Researcher: Which two proteins are we discussing?

Modeller: The target is a NIPSNAP domain-containing protein from Bacillaceae, and the binder is a nanobody. Residues are numbered sequentially along each chain.

Target sequence: MVIYRVKTYKISEKNLELFNEFFIQYLFPNQIKNGSSLIGRWVNSSKNKVTAIWAYENYNHYEEIERKIRQTKMHKEAKKRKKELPKLFISSSQEFWEMTGDYKEKERNSSETVDI
Starting nanobody: QVQLQESGGGLVQAGGSLRLSCAASGSISYIFNGGWYRQAPGKEREFVAGINILDNTKYADSVKGRFTISRDNAKNTVYLQMNSLKPEDTAVYYCAVSRTYLGRKVTVKPEAYNYWGQGTQVTVSS

Backbone model:
Amino acid sequence: MVIYRVKTYKISEKNLELFNEFFIQYLFPNQIKNGSSLIGRWVNSSKNKVTAIWAYENYNHYEEIERKIRQTKMHKEAKKRKKELPKLFISSSQEFWEMTGDYKEKERNSSETVDI
Amino acid sequence: QVQLQESGGGLVQAGGSLRLSCAASGSISYIFNGGWYRQAPGKEREFVAGINILDNTKYADSVKGRFTISRDNAKNTVYLQMNSLKPEDTAVYYCAVSRTYLGRKVTVKPEAYNYWGQGTQVTVSS
């Protein structure tokens, strides 16, 4: 059963760009290489919260990916780099959610679409 | 906006080596996909090599075993090491990057690359 990890960070707006750079350089590649699927990553209008949503096959799948990530060279490099930077976020939280249904409309055959 | 600075081109004798660099800069400079294309006089631009953020690579058949693409994530730079150069490799080499995640496989379609360098001349003399 697919589960969604909803990770929310409280940040100072001044650190948003630096946090995004750290994510792209160290977090996103390591997650993807080890099997995570990113649904999206957003910032709120006040620019003081960042939320990322990841999809996993089940909770054990999430745990295995996290174990693999912690053993990587990139994870060690990320920890070392983080100590050299100002605090990227004030606090974080996460929850695991399930879909209540499939609300996506089914797409028609895309071969019939012409670019404008 | 992203600006691409290419370097490393020039004149070299057949059998020699060159290393091309493409550094991305600007307010949004990180690279999801990087690639090199080339265009010889009177020919169409062709794909040479590509690399993505997962370090998956793809090469044109004409350069496999001789050219190596790589990247430096911290510098937002893509490299092309060109060994065993032949006169047929003479061309203008263009760096191209994409800031969109295009999946695990490297794309060869030029339309998938959002930003292009101005090109650097590579000339291989016999």
């Amino acid at each position: 059963m697919v589960i969604y990890r909803v990770k929310t960070y409280k940040i100072s707006e001044k650190n948003l760009e630096l946090f995004n750079e750290f994510f792209i350089q160290y977090l996103f590649p390591n997650q993807i290489k080890n099997g995570s699927s990113l649904i999206g990553r957003w910032v709120n209008s006040s620019k003081n919260k960042v939320t990322a949503i990841w999809a996993y096959e089940n909770y054990n799948h999430y745990e295995e990916i996290e174990r693999k990530i912690r053993q990587t060279k990139m994870h060690k490099e990320a920890k070392k780099r983080k100590k050299e930077l100002p605090k990227l976020f004030i606090s974080s939280s996460q929850e695991f959610w399930e879909m209540t249904g499939d609300y996506k409309e089914k797409e028609r055959n895309s071969s019939e679409t012409v670019d404008i | 906006q992203v600006q691409l600075q290419e370097s490393g081109g020039g004149l070299v004798q057949a059998g020699g080596s060159l290393r091309l660099s493409c550094a991305a800069s600007g307010s949004i400079s990180y690279i999801f996909n990087g690639g090199w294309y080339r265009q010889a006089p009177g020919k169409e631009r062709e794909f040479v090599a590509g690399i993505n953020i997962l370090d998956n690579t793809k090469y044109a058949d004409s350069v496999k075993g001789r050219f190596t693409i790589s990247r430096d994530n911290a510098k937002n730079t893509v490299y092309l090491q060109m060994n065993s150069l032949k006169p047929e490799d003479t061309a203008v080499y263009y760096c191209a990057v994409s800031r969109t995640y295009l999946g695990r496989k490297v794309t060869v379609k030029p339309e998938a690359y959002n930003y292009w360098g101005q090109g650097t001349q590579v000339t291989v003399s016999s």

Researcher: Where does the nanobody sit?

Modeller: On a helical surface of the target. Ile24, Phe28, Pro29 and Ile32 form its greasy part, with Glu17, Asn20, Glu21, Gln25, Tyr26, Lys33 and Arg81 around them. The starting nanobody reaches it with all three binding loops (CDR1, CDR2 and CDR3) and framework Asn73. Every structure and every binding effect here is computed; none is measured.

Researcher: The first design combines p.Ile28Thr in CDR1, p.Leu54Ile in CDR2 and p.Tyr101Trp in CDR3. What do the old residues do?

Modeller: Ile28 has no steady contact, Leu54 lies against the target's Ile32 and Lys33, and Tyr101 against its Phe28. The trio is predicted to bind more tightly than the start, so it becomes the working design. Ile54 adds contact with Pro29, and Trp101 adds Ile32. Tryptophan's larger aromatic surface probably suits this greasy patch, though the three effects can't be separated.

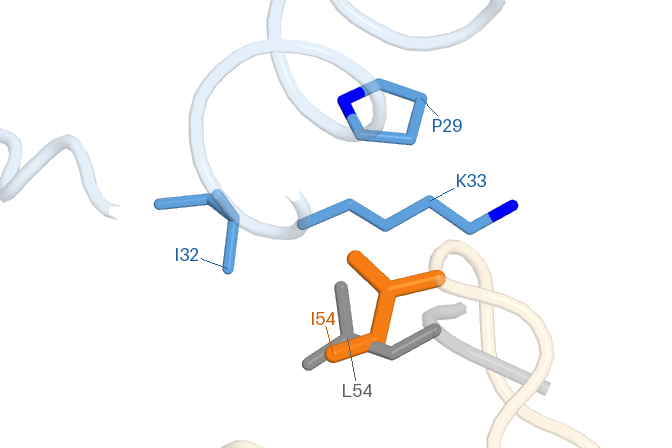
p.Leu54Ile, with the old side chain gray, the new one orange and the target's Pro29, Ile32 and Lys33 blue. Here and below, any dashes link polar atoms that lie close in one sampled model; the text goes by what most predictions agree on, which may be fewer bonds.

Researcher: Next come p.Ser29Asn and p.Tyr30Ile in CDR1, with p.Ile54Tyr in CDR2. Tyr30 touches the target's Ile24, Ile54 covers Pro29, Ile32 and Lys33, and Ser29 touches nothing steadily. How does this fare?

Modeller: It falls far behind in the prediction, and the working design stays. The model no longer places the nanobody reliably, so there are no new contacts to read. Tyrosine is bulkier and more polar than isoleucine, which may suit position 54 poorly, but any of the three could be responsible.

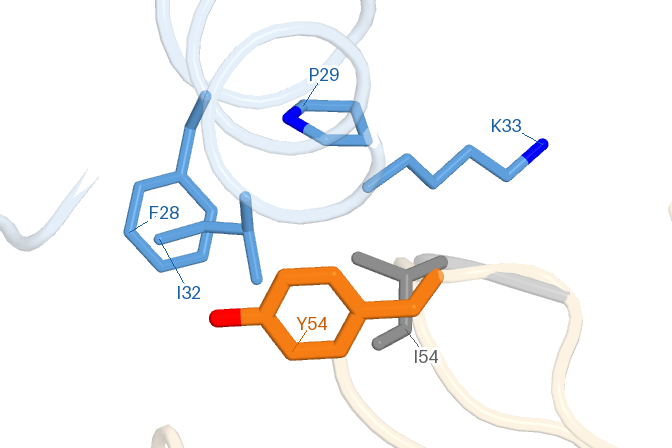
p.Ile54Tyr laid onto the earlier design's pose, near the target's Phe28, Pro29, Ile32 and Lys33.

Researcher: What about p.Ile54Val and p.Asp55Ile in CDR2, plus p.Arg104Asn in CDR3?

Modeller: In the working design, Ile54 covers the target's Pro29, Ile32 and Lys33, Asp55 forms a salt bridge with Lys33, and Arg104 both lies against Ile32 and hydrogen-bonds to its backbone. The replacements are inferior by the score and are dropped. Val54 loses Lys33, while Ile55 and Asn104 only graze Lys33 and Ile32. Uncharged Ile55 cannot pair with the lysine's positive charge, which may be part of the cost.

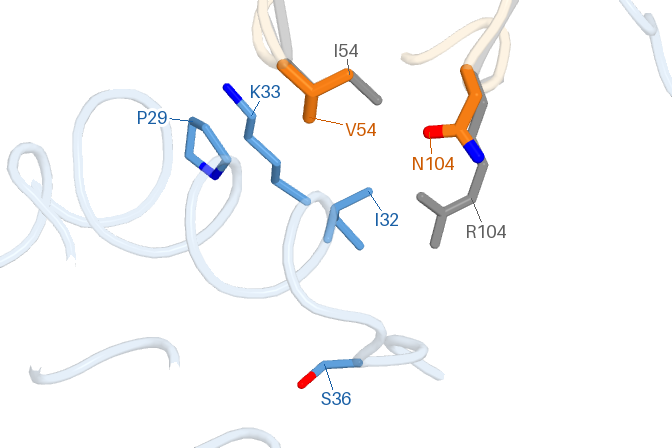
p.Ile54Val and p.Arg104Asn, beside the target's Pro29, Ile32, Lys33 and Ser36.

Researcher: The following design trims side chains: p.Ser29Ala and p.Tyr30Gly in CDR1, and p.Ile53Val in CDR2. What is at stake?

Modeller: Tyr30 touches the target's Ile24, and Ile53 touches Ile24, Phe28 and Pro29; Ser29 has no steady contact. The smaller set comes out ahead in the prediction and is carried forward. Ala29 now rests against Glu21, Val53 keeps Phe28 and Pro29, and Gly30 merely brushes Ile24. Elsewhere, the binder's Thr28 and Asn76 gain hydrogen bonds to Glu21, and Asn73 meets Tyr26, while Asp55 loses its salt bridge. The smaller side chains may allow a closer fit around Glu21, but the credit is shared.

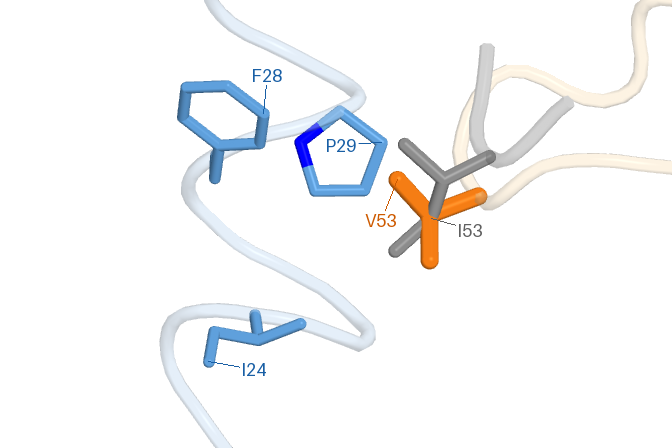
p.Ile53Val, with the target's Ile24, Phe28 and Pro29.

Researcher: Now p.Gly34Lys in CDR1 with p.Thr100Arg and p.Asn114Asp in CDR3. Do any of these positions touch the target?

Modeller: None does so steadily, before or after. By the score the design is level with the working design, which therefore stays. With no contact made or lost, a flat result is unsurprising, even though all three replacements alter charge.

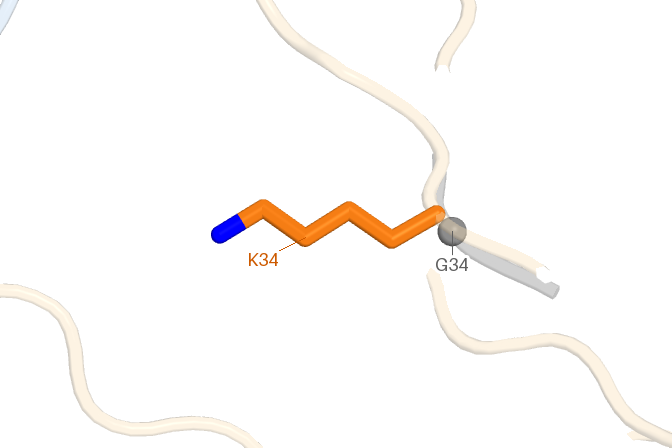
p.Gly34Lys, with no target residue close enough to be drawn.

Researcher: The next set is p.Asn33Gly in CDR1, p.Asp55Glu in CDR2 and p.Ser98Gly in CDR3. Asp55 now has only a marginal contact, with the target's Met74, and the other two have none that last. What happens?

Modeller: The design is predicted to bind much more weakly, and it is set aside. The nanobody can't be placed dependably, so no new contacts can be described. Asp55Glu even preserves the negative charge. The earlier contacts don't explain so large a drop, nor do they show which replacement matters.

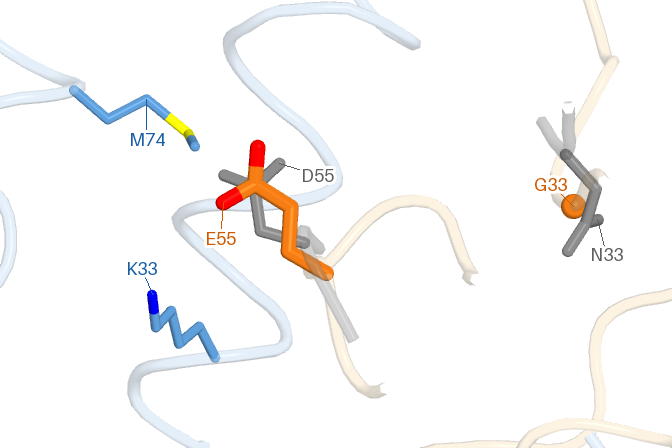
p.Asp55Glu and p.Asn33Gly, with the target's Lys33 and Met74.

Researcher: p.Ser98Gly returns, this time with p.Arg104Gly and p.Asn114Asp, all in CDR3. Isn't Arg104 the only one in contact?

Modeller: Yes: it lies against the target's Ile32 and hydrogen-bonds to that residue's backbone. Even so, the trio is superior by the score and becomes the working design. Gly104 touches nothing steadily, nor do Gly98 and Asp114, while the binder's Ala29 gains contact with Asn20. That one gain hardly accounts for the result, but Arg104's contacts appear dispensable in this combination.

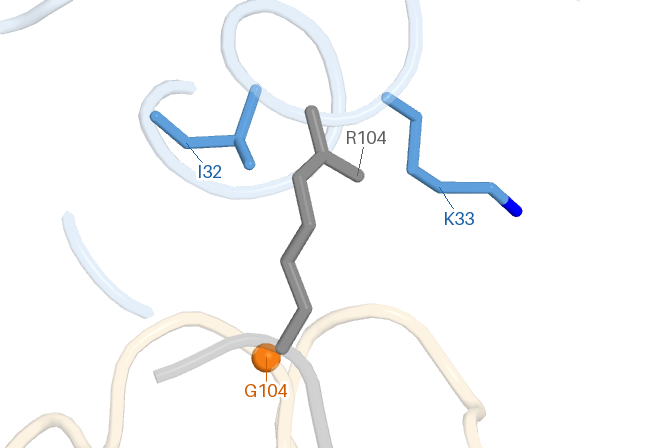
p.Arg104Gly, near the target's Ile32 and Lys33.

Researcher: Then p.Thr28Leu and p.Phe32Ile in CDR1, with p.Asp55Thr in CDR2. What do the originals contribute?

Modeller: Thr28 hydrogen-bonds to the target's Glu21, Phe32 sits against Ile24 and Phe28, and Asp55 just reaches Lys33. The new set lands far behind in the prediction, so the working design is unchanged. The pose shifts: Leu28 only skims Asn20, Ile32 skims Ile24, and Thr55 remains marginal at Lys33. Ala29 loses Asn20 and Glu21, and Asn73 loses Tyr26. Isoleucine is greasy but not aromatic, so it may be a poor stand-in against Phe28, though the leucine also gives up a hydrogen bond.

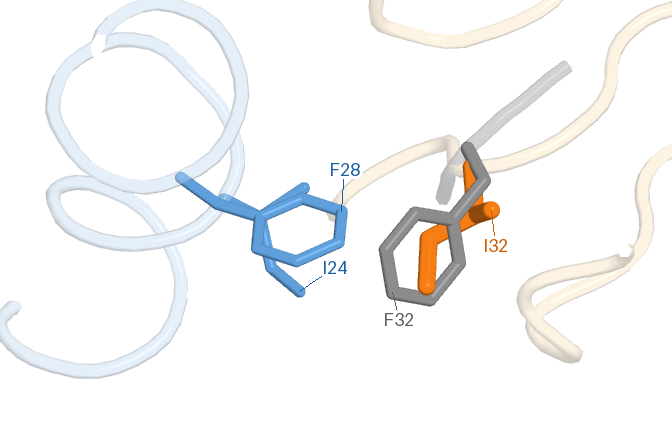
p.Phe32Ile, with the target's Ile24 and Phe28.

Researcher: p.Thr28Leu appears again, now with p.Ala29Met in CDR1 and p.Ile54Thr in CDR2. What do these three hold?

Modeller: Thr28 holds its hydrogen bond to the target's Glu21, Ala29 lies against Asn20 and Glu21, and Ile54 covers Pro29, Ile32 and Lys33. The replacements are inferior by a wide margin and go no further. No trustworthy placement emerges. Leucine's side chain cannot hydrogen-bond to Glu21, a plausible part of the loss, but the other two changes confound it.

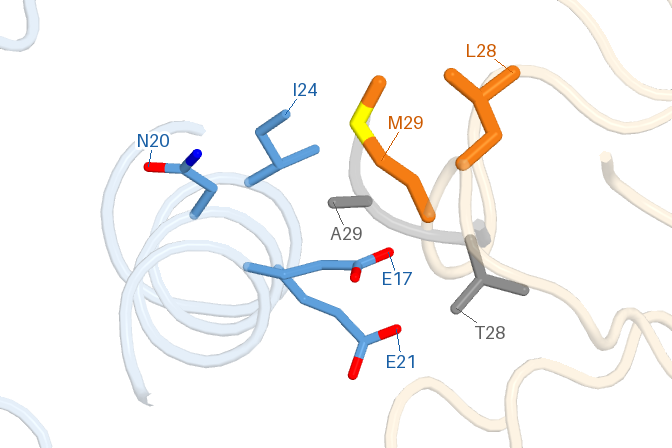
p.Ala29Met and p.Thr28Leu laid onto the earlier design's pose, near the target's Glu17, Asn20, Glu21 and Ile24.

Researcher: What follows from three CDR1 replacements, p.Gly26Glu, p.Ile31Leu and p.Phe32Ser?

Modeller: Gly26 and Ile31 have only slight contacts, with the target's Glu17 and Ile24, whereas Phe32 covers Ile24 and Phe28. This design is predicted to bind far more weakly, so it isn't kept. Ser32 loses Phe28 and just grazes Ile24, as Leu31 does; Glu26 brushes Glu21. New contacts from Ser27 to Glu17 and from Thr28 to Glu21 and Gln25 don't rescue it, and Asn76 loses Glu21. Small, polar serine probably can't replace phenylalanine's greasy surface.

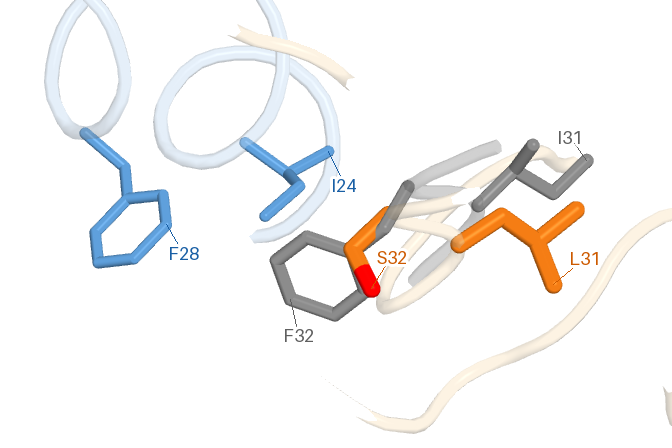
p.Phe32Ser and p.Ile31Leu, with the target's Ile24 and Phe28.

Researcher: Next are p.Gly26Asp and p.Phe32Leu in CDR1, with p.Ile54Leu in CDR2. Gly26 grazes the target's Glu17, Phe32 meets Ile24 and Phe28, and Ile54 spans Pro29, Ile32 and Lys33. Where does that leave us?

Modeller: With the same working design, because this one comes out far behind in the prediction. Its binding position is too uncertain to interpret. Asp26 would bring a negative charge near Glu17, which may repel it, but the two greasy replacements could matter as much.

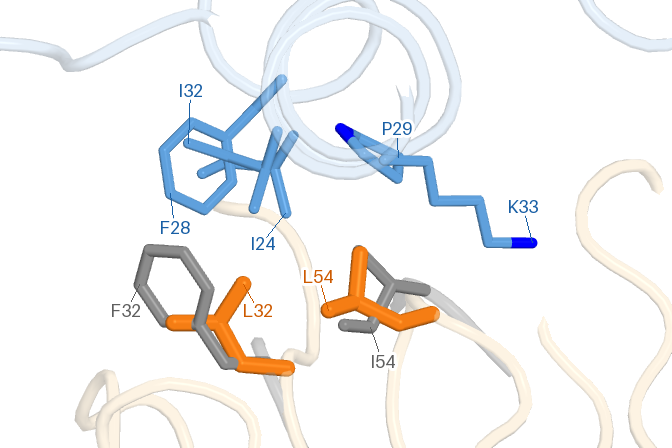
p.Ile54Leu and p.Phe32Leu, with the target's Ile24, Phe28, Pro29, Ile32 and Lys33.

Researcher: And p.Ser27Asp with p.Ile31Ser in CDR1, plus p.Ile54Glu in CDR2?

Modeller: Ser27 lightly touches the target's Glu17, Ile31 lightly touches Ile24, and Ile54 has its broad contact with Pro29, Ile32 and Lys33. The set is vastly inferior by the score and is discarded, again without a dependable pose. Glu54 could in principle attract Lys33, but a charged side chain probably sits badly against Pro29 and Ile32.

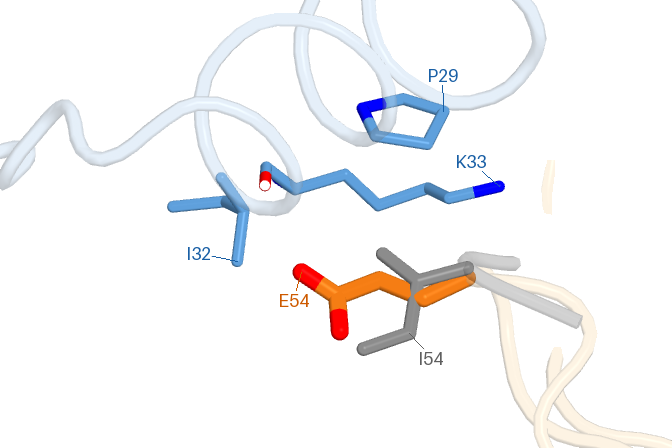
p.Ile54Glu laid onto the earlier design's pose, near the target's Pro29, Ile32 and Lys33.

Researcher: Suppose p.Ser27Asp is paired with p.Phe32Tyr, also in CDR1, and p.Ile54Leu in CDR2. Tyrosine at least keeps an aromatic ring.

Modeller: It does, and the residue it replaces touches the target's Ile24 and Phe28. Ser27 grazes Glu17, and Ile54 covers Pro29, Ile32 and Lys33. The prediction is again for much weaker binding, leaving the working design in place. No reliable contacts can be read. Asp27 may be repelled by Glu17, but this set cannot show whether tyrosine alone would be tolerated.

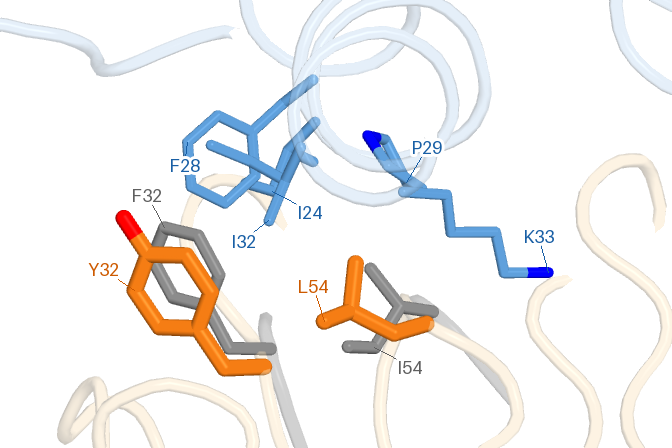
p.Ile54Leu and p.Phe32Tyr, with the target's Ile24, Phe28, Pro29, Ile32 and Lys33.

Researcher: How about p.Phe32Leu in CDR1 with p.Val53Glu and p.Asp55Ser in CDR2?

Modeller: Phe32 rests on the target's Ile24 and Phe28, Val53 on Phe28 and Pro29, and Asp55 has a faint contact with Lys33. The trio trails the working design by a large margin and is rejected. The model finds no dependable placement. Glu53 would put a charge where a greasy side chain meets Phe28 and Pro29, a likely mismatch, although Leu32 and Ser55 may contribute.

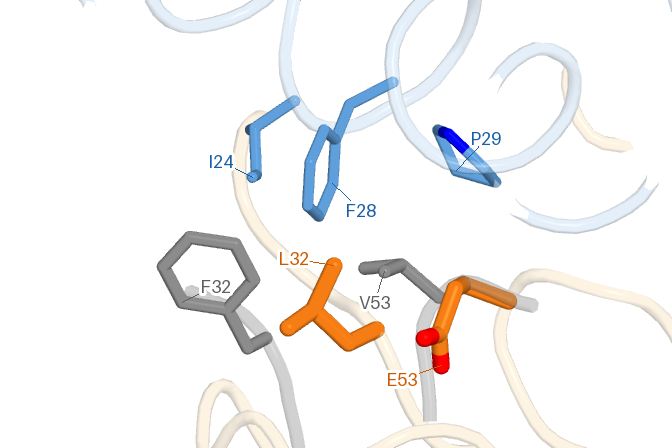
p.Val53Glu and p.Phe32Leu, near the target's Ile24, Phe28 and Pro29.

Researcher: p.Thr100Arg comes back with p.Thr107Ala and p.Ala112Glu, all in CDR3. Do they reach the target?

Modeller: No, neither the old residues nor the new ones make steady contact. The design nevertheless comes out ahead in the prediction and replaces the working design. The contacts don't explain why, and the gain can't be assigned to any one replacement.

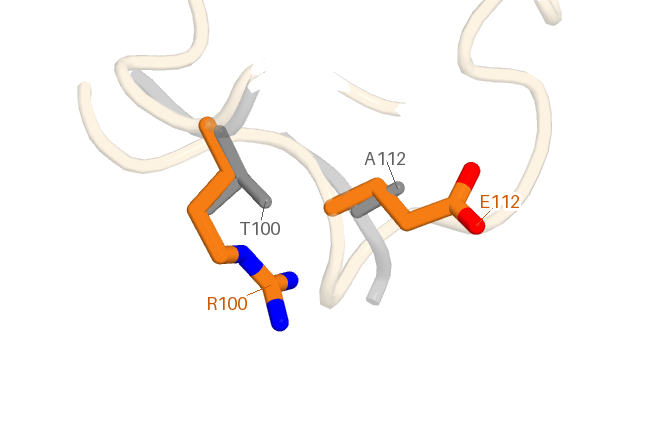
p.Thr100Arg and p.Ala112Glu, with no target residue close enough to be drawn.

Researcher: Which design stands at the end, and how does it compare with the start?

Modeller: This last one is the overall best, and it is predicted to bind far more tightly than the starting nanobody, with a confidently modelled interface.

Final nanobody: QVQLQESGGGLVQAGGSLRLSCAASGSTAGIFNGGWYRQAPGKEREFVAGINVIDNTKYADSVKGRFTISRDNAKNTVYLQMNSLKPEDTAVYYCAVGRRWLGGKVAVKPEEYDYWGQGTQVTVSS

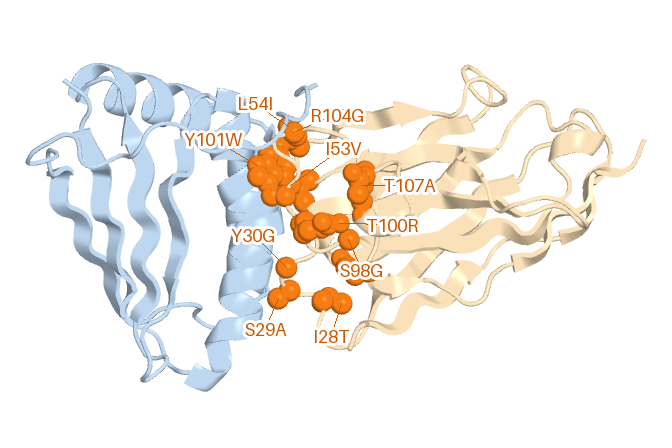
The whole final complex, with the target pale blue, the binder pale orange and the side chains that differ from the start shown as orange spheres.

Researcher: So what does this target want from a binder?

Modeller: The predictions favor a greasy centre with a polar rim. In the binder, Phe32 faces the target's Ile24 and Phe28, Val53 faces Phe28 and Pro29, Ile54 covers Pro29, Ile32 and Lys33, and Trp101 meets Phe28. Position 32 seems to need phenylalanine: isoleucine, serine, leucine and tyrosine all appear only in much weaker predicted designs, though never alone. At 54, isoleucine is the safest choice, and at 53 a compact greasy residue looks better than glutamate.

Researcher: And the rim?

Modeller: There, small and polar residues are favored. Ser27 hydrogen-bonds to the target's Glu17, Thr28 to Glu21, and Asn76 to Glu21 and Gln25; Asn73 bonds with Gln25, and Ala29 fits beside Glu17 and Glu21. The predictions advise against leucine at 28, methionine at 29 and added negative charge at 26 or 27, with the caution that each was tested in company. Asp55's salt bridge and Arg104's contacts both disappear in designs that improve, so neither looks essential. Finally, CDR3 replacements away from the target can accompany a better score, but the contacts offer no rule for choosing them.